An arginine stands on a helix of the target, with an aspartate beside it and two methionines a turn further along, so that charge and hydrophobic surface sit side by side. The target is a DUF2384 domain-containing protein from a Gemmatimonadota bacterium, possibly just one domain of it, and the binder is a nanobody. Every structure and binding effect described here is inferred by computation; none has been observed in an experiment.

Target sequence: MSKLEAHATDRTIMMLDRLRGIFDSDAEISRALGVDPAQLSPWRRGQEPSDPAWDRLVDLFAVVSKLEGFYSPARTRTWLEGINAHLGDRSPLYLIRHGDTGEVISAIHATKAGAYV

Starting nanobody: QVQLVESGGGLVQVGGSLRLSCVVSGSISSITIMGWYRQAPGKRREMVADIFSDGIAFYAGSVKGRFTISRDNAKKTSYLQMNNVKPEDTGVYYCRLYSGSRYWGQGTQVTVSS

The two are predicted to dock like this:
Amino acid sequence: MSKLEAHATDRTIMMLDRLRGIFDSDAEISRALGVDPAQLSPWRRGQEPSDPAWDRLVDLFAVVSKLEGFYSPARTRTWLEGINAHLGDRSPLYLIRHGDTGEVISAIHATKAGAYV
Amino acid sequence: QVQLVESGGGLVQVGGSLRLSCVVSGSISSITIMGWYRQAPGKRREMVADIFSDGIAFYAGSVKGRFTISRDNAKKTSYLQMNNVKPEDTGVYYCRLYSGSRYWGQGTQVTVSS
């Protein structure tokens, strides 16, 4: 464990801990992010995620945070995993894994505004 | 097109204070992280402080207790209050944000003199 990585680890741990409010395990978080399930334990011990993995973590965290208070945790998980016609029959998690989180955020804004009945 | 405009840099005496501001303009709707990085001559750019949209802040160990980051979500602005500055705080300070992509400002020079 490297002392030089403690501050980046703090951000990563905070995001992972918040995501555990939605997902039941780190293995499920790794599946949502599209990363090897063996990667999250090292992250918690101070290993920096790769840039793409870190970006996906931040994106998933941002989406979950925008749904907080609007959906229950269970509904948030179902929504993230489900095929969505408003997203071209793709799931929000698919879009996050592919760097298209902007479409997911737009869909959340539309949902909150009542655009989808 | 997103623009990040830093201000507040300049010369400051050891032990003094300086406040940096970063205003974000353009087509950006949700800013997950706003922050500040710095680069001294001959060194790598290093994280100084990050602040998430709910106000949770993280600091490099070298500035903890001396610097404070804050943000105004309505104005899309972050602030870095630098207190009790030291010579090692000299460098170019870059505004940074993350909103699906990473965005950087042009940087503002901070020079700590005795």

Numbering runs sequentially along each chain and follows no antibody scheme. That arginine is the target's R11, which starts out against the nanobody's D50, F52 and F58 in CDR2. CDR1 lies near the target's V58, A62 and K66, and CDR3 near its D55 and D59. Each mutant is made from the best design so far, the incumbent, and compared with it. Mutations are always in the nanobody.

## Mutant 1: I33->E

I33, in CDR1, rests against the target's V58. Is I33->E affinity-enhancing, affinity-reducing or affinity-neutral?

Prediction: Strongly affinity-reducing. No reliable binding pose emerges. The likely reason is that a carboxylate beside a valine gives up water and finds no partner in return. The starting design remains the incumbent.

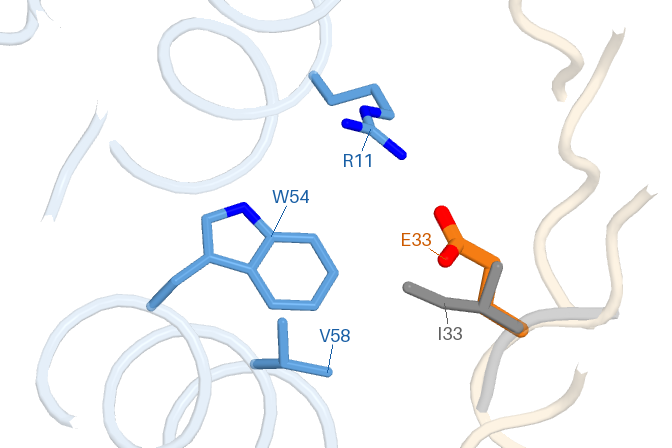
I33->E laid onto the earlier pose near the target's R11, W54 and V58, with the old side chain gray, the new one orange and target residues blue. Here and below, any dashes link polar atoms that lie close in one sampled model; the text goes by what most predictions agree on, which may be fewer bonds.

## Mutant 2: G100->E

G100, in CDR3, only grazes the target's D59. Does G100->E compromise recognition of the target?

Prediction: No, recognition improves, and this mutant becomes the incumbent. E100 lies against the target's I105, and the pose shifts. The nanobody's F58 gains contact with the target's A6, and its Y59 trades a backbone hydrogen bond to H7 for one to A6. The gain may owe as much to this repositioning as to the glutamate's own contact.

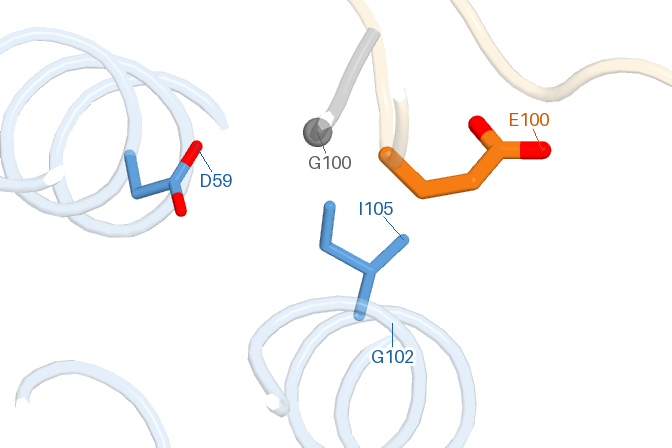
G100->E with the target's D59, G102 and I105.

## Mutant 3: I33->L

CDR1's I33 still touches the target's V58. Would you expect I33->L to destabilise the complex?

Prediction: No, the complex is likely stabilised, and L33 is carried forward. Leucine keeps the V58 contact, while the nanobody's Y98 gains a hydrogen bond to the target's D55 and its R102 loses one. Unlike glutamate, leucine preserves the hydrophobic pairing. Its different branching may fit better, though the contacts do not settle that.

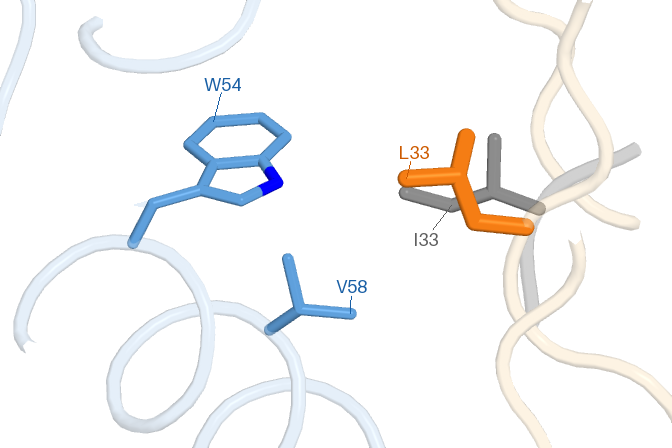
I33->L with the target's W54 and V58.

## Mutant 4: R96->N

In the incumbent, R96 of CDR3 forms a salt bridge with the target's D55. R96->N: keep or toss, binding-wise?

Prediction: Toss; binding worsens sharply. N96 makes no lasting contact with the target. The nanobody also loses the L33 contact with the target's V58 and the Y98 hydrogen bond to D55. A short, neutral amide probably cannot replace arginine's reach and charge, and its neighbours seem to loosen with it.

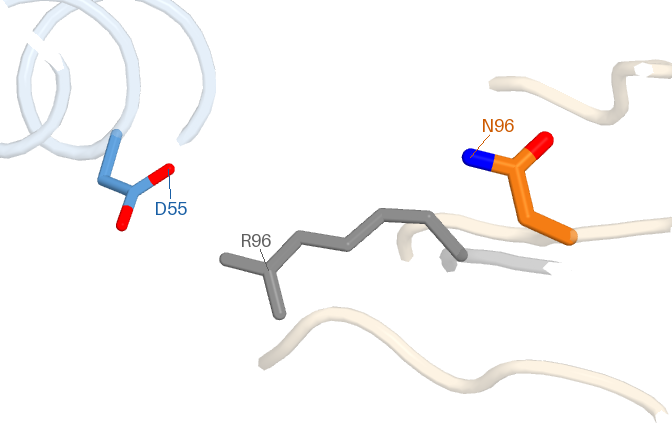
R96->N with the target's D55.

## Mutant 5: Y59->M

Y59, in CDR2, makes backbone-to-backbone hydrogen bonds with the target's A6 and A8. Is Y59->M expected to increase affinity?

Prediction: No; little change is expected, and the incumbent stays. M59 keeps both bonds and touches the target's E5, while the nanobody's A57 adds a backbone bond to A6. Main-chain pairing needs no particular side chain, which may explain the tolerance.

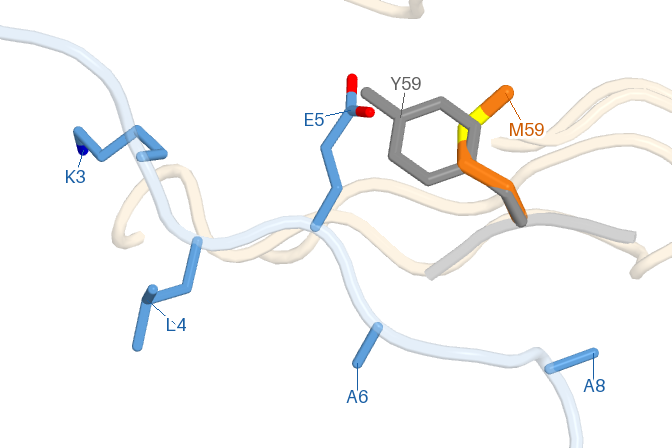
Y59->M beside the target's K3, L4, E5, A6 and A8.

## Mutant 6: Y59->F

Y59->F removes just the hydroxyl from the tyrosine whose backbone pairs with the target's A6 and A8. Does it enhance affinity, reduce it or leave it alone?

Prediction: About affinity-neutral, so Y59 stays. F59 retains the backbone bond to A8 but not the one to A6. Neither that bond nor the hydroxyl appears to count for much.

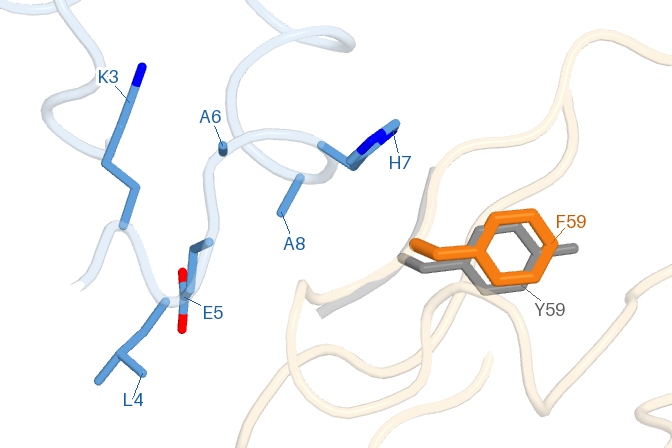
Y59->F beside the target's stretch from K3 to A8.

## Mutant 7: F58->L

The nanobody's F58, in CDR2, lies against the target's A6, H7, D10, R11 and M14. Does F58->L compromise recognition?

Prediction: Yes, severely, and the mutant is dropped. It yields no trustworthy pose. Leucine is hydrophobic too, so greasiness alone seems insufficient. A broad, flat ring is probably needed to span the target's strand and the adjoining helix.

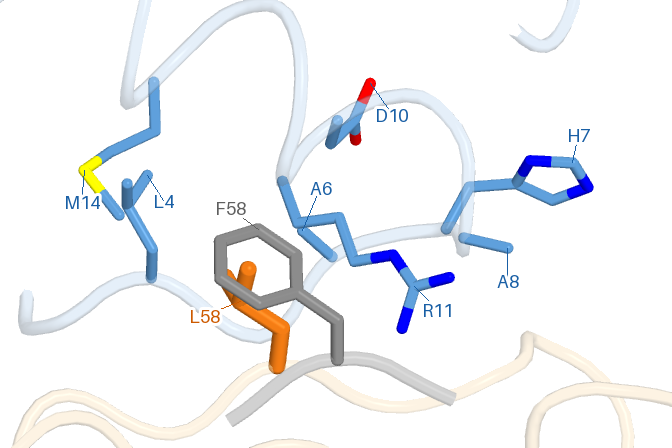
F58->L with the target's A6, H7, D10, R11 and M14.

## Mutant 8: F52->H

F52, also in CDR2, nestles against the target's M14, M15 and F61. Would you expect F52->H to destabilise the complex?

Prediction: Yes, the complex is likely much destabilised, and F52 stays. The mutant cannot be placed on the target with confidence. Histidine keeps a ring, but a smaller, polar one, whose nitrogens presumably find little to bond with among two methionines and a phenylalanine.

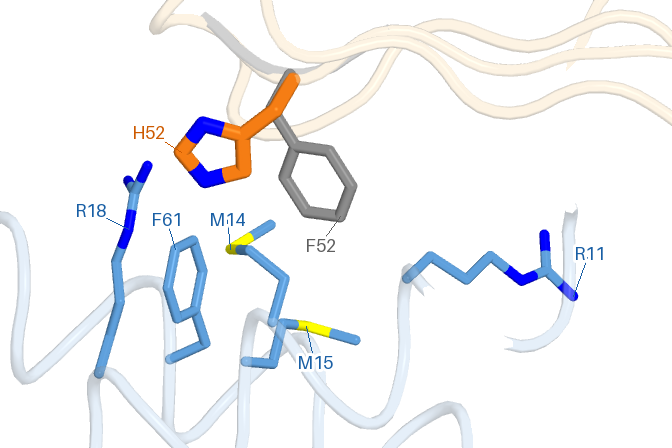
F52->H laid onto the earlier pose, with the target's R11, M14, M15, R18 and F61.

## Mutant 9: R102->H

The nanobody's R102, in CDR3, leans on the target's D55 and forms salt bridges with both D55 and D59. Should we keep or toss R102->H?

Prediction: Keep; binding improves, giving a new incumbent. H102 still leans on D55 and hydrogen-bonds to D59. The contacts do not explain why giving up salt bridges helps. Perhaps, with the nanobody's R96 already paired with D55, a compact ring serves better than a second flexible cation.

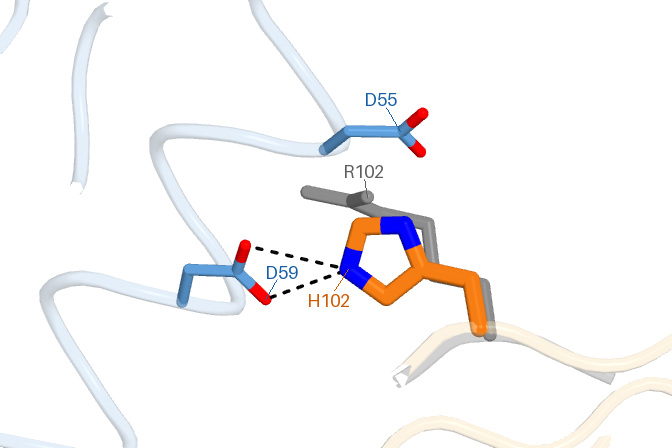
R102->H with the target's D55 and D59.

## Mutant 10: Y59->I

CDR2's Y59 now touches the target's E5 as well as pairing with the backbone of A6 and A8. Should Y59->I raise affinity?

Prediction: No; affinity is expected to stay about level, and the incumbent holds. I59 preserves all these contacts. The nanobody's A57 gains a backbone bond to the target's L4, while its K64 loses touch with E5. Even a branched aliphatic side chain seems acceptable here.

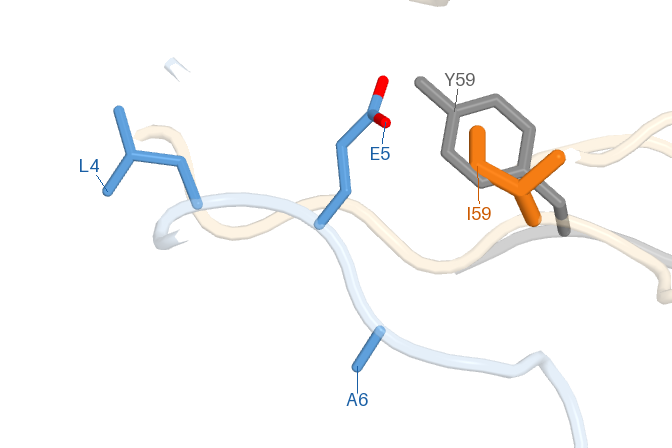
Y59->I with the target's L4, E5 and A6.

## Mutant 11: Y59->N

Y59->N puts a small polar residue where tyrosine meets the target's E5, A6 and A8. Is it affinity-enhancing, affinity-reducing or affinity-neutral?

Prediction: Roughly affinity-neutral, and it is not adopted. N59 merely brushes the target's A6, H7 and A8. Since the backbone bonds fade at no evident cost, this position probably carries little of the binding.

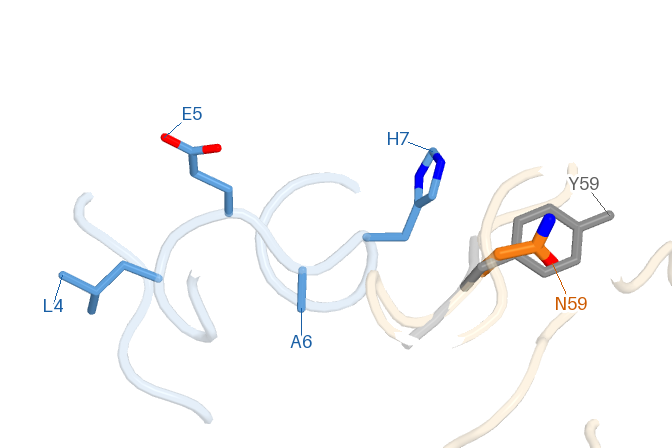
Y59->N with the target's L4, E5, A6 and H7.

## Mutant 12: E100->F

E100, in CDR3, has a backbone hydrogen bond to the backbone of the target's G102. Does E100->F compromise recognition?

Prediction: Yes, badly, so E100 stays. F100 lies against the target's T101, G102 and I105, but the pose shifts. Despite some new contacts elsewhere, the nanobody's S30 loses the target's K66, L33 loses V58, and framework M47 loses A8. The bulky ring seems to win its local fit by pulling the rest out of place.

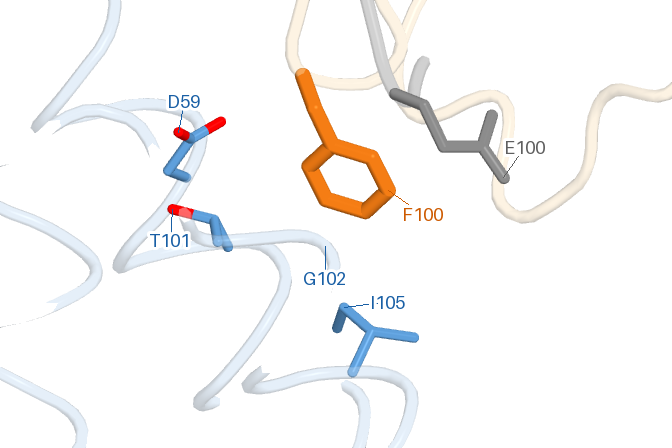
E100->F with the old binder laid onto the new pose, near the target's D59, T101, G102 and I105.

## Mutant 13: S29->I and S30->I

In CDR1, S29 scarcely reaches the target's H109, and S30 hydrogen-bonds to its K66. Would you expect S29->I with S30->I to destabilise the complex?

Prediction: No, the complex is likely stabilised, and both mutations enter the incumbent. I29 settles against the target's I105, S106 and H109, and I30 against K66 and I105. Covering I105 and the hydrocarbon part of the lysine plausibly outweighs the lost hydrogen bond. The credit cannot be divided between the two.

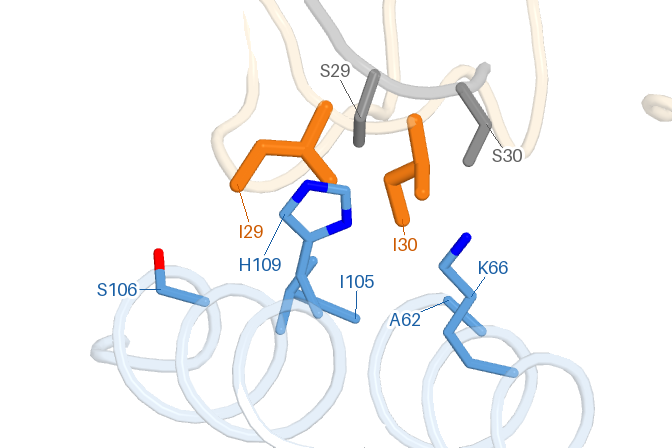
S29->I and S30->I with the target's A62, K66, I105, S106 and H109.

## Mutant 14: I30->V and Y98->L

CDR1's I30 touches the target's K66 and I105. CDR3's Y98 hydrogen-bonds to the target's W54 and D55 and rests on D55 and V58. I30->V with Y98->L: keep or toss?

Prediction: Toss; binding worsens greatly. V30 keeps I105 but no longer reaches K66. L98 touches W54 and V58 but has no side-chain group for hydrogen bonding. Either loss, or both, could be responsible.

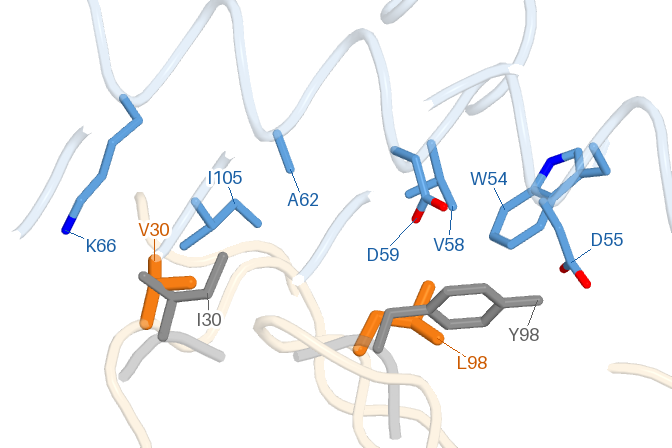
I30->V and Y98->L with the target's W54, D55, V58, K66 and I105.

## Mutant 15: L33->F and F58->L

CDR1's L33 meets the target's V58, and CDR2's F58 spans its A6, H7, D10, R11 and M14. Is L33->F with F58->L expected to increase affinity?

Prediction: No; a large decrease is expected, and the incumbent is unchanged. No credible pose is found. F58->L did the same by itself in an earlier incumbent, so it could account for the whole loss, and we learn little about phenylalanine at 33.

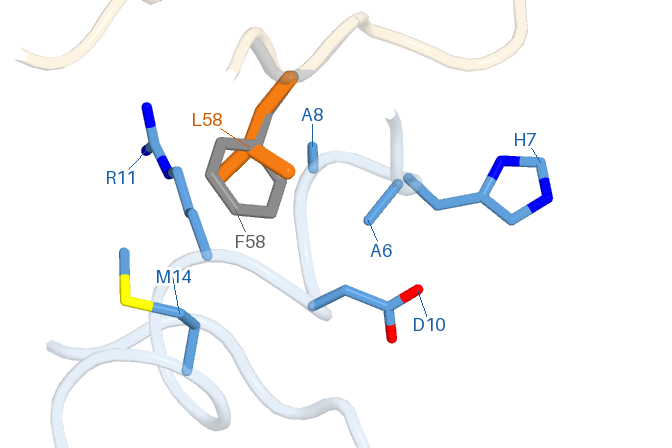
F58->L laid onto the earlier pose, with the target's A6, H7, A8, D10, R11 and M14.

## Mutant 16: D50->V and F58->T

In CDR2, D50 forms a salt bridge with the target's R11, and F58 lies against that arginine and its neighbours. How would you categorise D50->V with F58->T for affinity?

Prediction: Strongly affinity-reducing, so neither is kept. The mutant has no dependable pose. Valine cannot balance the arginine's charge, and threonine covers even less than leucine would. Losing the ring may be enough, so the worth of D50 remains unresolved.

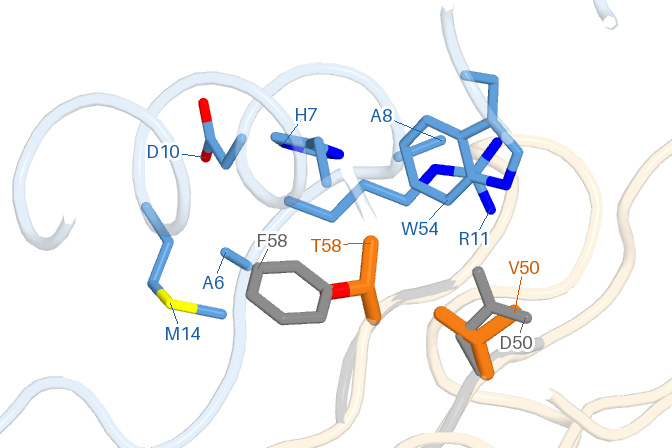
D50->V and F58->T laid onto the earlier pose, with the target's A6, H7, D10, R11, M14 and W54.

## Mutant 17: Y98->H

CDR3's Y98 bonds to the target's W54 and D55 while resting on D55 and V58. Does Y98->H compromise recognition?

Prediction: Yes, recognition is compromised, and Y98 stays. H98 keeps a hydrogen bond to D55 and touches V58, but loses the bond to W54 and the snug fit against D55. The shorter ring apparently does only part of tyrosine's job.

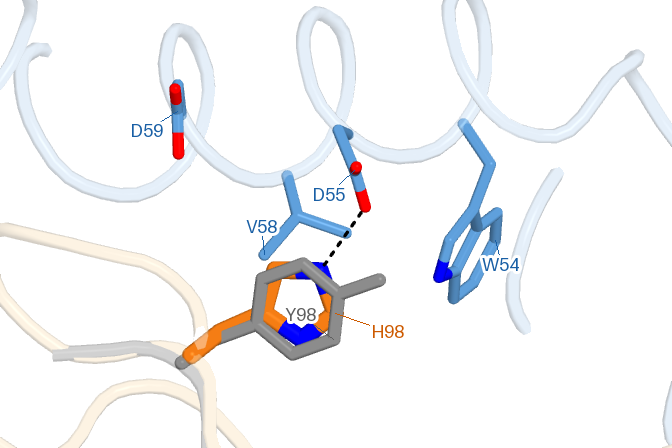
Y98->H with the target's W54, D55, V58 and D59.

## Mutant 18: I30->M and Y98->E

Again, the nanobody's I30 touches the target's K66 and I105, and its Y98 engages W54, D55 and V58. Would you expect I30->M with Y98->E to destabilise the complex?

Prediction: Yes, it is likely destabilised by a wide margin, and both mutations are discarded. M30 keeps both contacts. E98 bonds to W54 and touches V58, but brings negative charge close to the target's D55 and D59. Repulsion is a plausible cause, though neither mutation is tested alone.

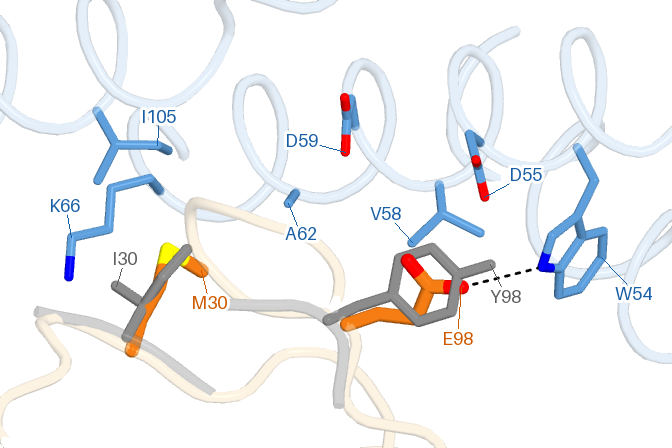
I30->M and Y98->E with the target's W54, D55, V58, D59, K66 and I105.

## Mutant 19: Y59->N

With isoleucines now at 29 and 30, CDR2's Y59 still pairs with the backbone of the target's A6 and A8. In this setting, is Y59->N one to keep or toss?

Prediction: Either; binding is essentially unaffected, so the incumbent stands. This time N59 holds both backbone bonds and adds a hydrogen bond to the target's E5. The extra bond brings no evident benefit, which again suggests a peripheral position.

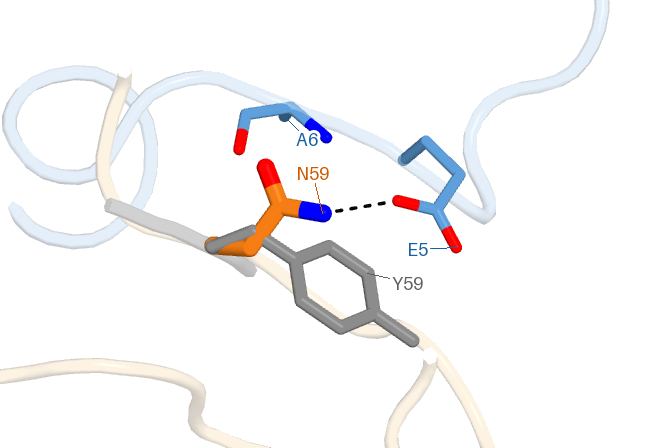
Y59->N with the target's E5 and A6.

## The resulting design

The best design is mutant 13, which carries S29->I, S30->I, I33->L, G100->E and R102->H. It is predicted to bind far better than the starting nanobody, and its interface is modelled with confidence.

Final nanobody: QVQLVESGGGLVQVGGSLRLSCVVSGSIIIITLMGWYRQAPGKRREMVADIFSDGIAFYAGSVKGRFTISRDNAKKTSYLQMNNVKPEDTGVYYCRLYSESHYWGQGTQVTVSS

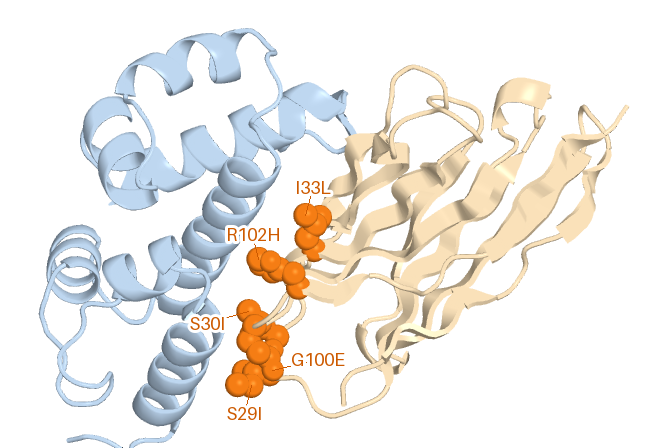
The whole final complex, with the target pale blue, the binder pale orange and the side chains that differ from the start as orange spheres.

## What this target wants

The predictions favor two phenylalanines in CDR2: the binder's F52 against the target's M14, M15 and F61, and its F58 across the surface from A6 to M14. Beside them, the binder's D50 and D54 pair with the target's R11 and R18, although neither is tested alone. Position 59 accepts every side chain tried and gains from none.

At the target's acidic D55 and D59, the predictions favor arginine at binder position 96, histidine at 102, and tyrosine at 98, which combines a ring for packing with a hydroxyl for bonding. Glutamate at 100, near the target's G102 and I105, does better than glycine or phenylalanine. In CDR1 they favor aliphatic side chains: leucine at 33 against the target's V58, and the isoleucine pair at 29 and 30 over its K66, I105 and H109.

They argue against a negative charge at binder position 33 and probably at 98, a polar ring at 52, a smaller side chain at 58, and loss of the arginine at 96. They also caution against bulk at 100, where a closer local fit comes with a shifted pose and weaker predicted binding.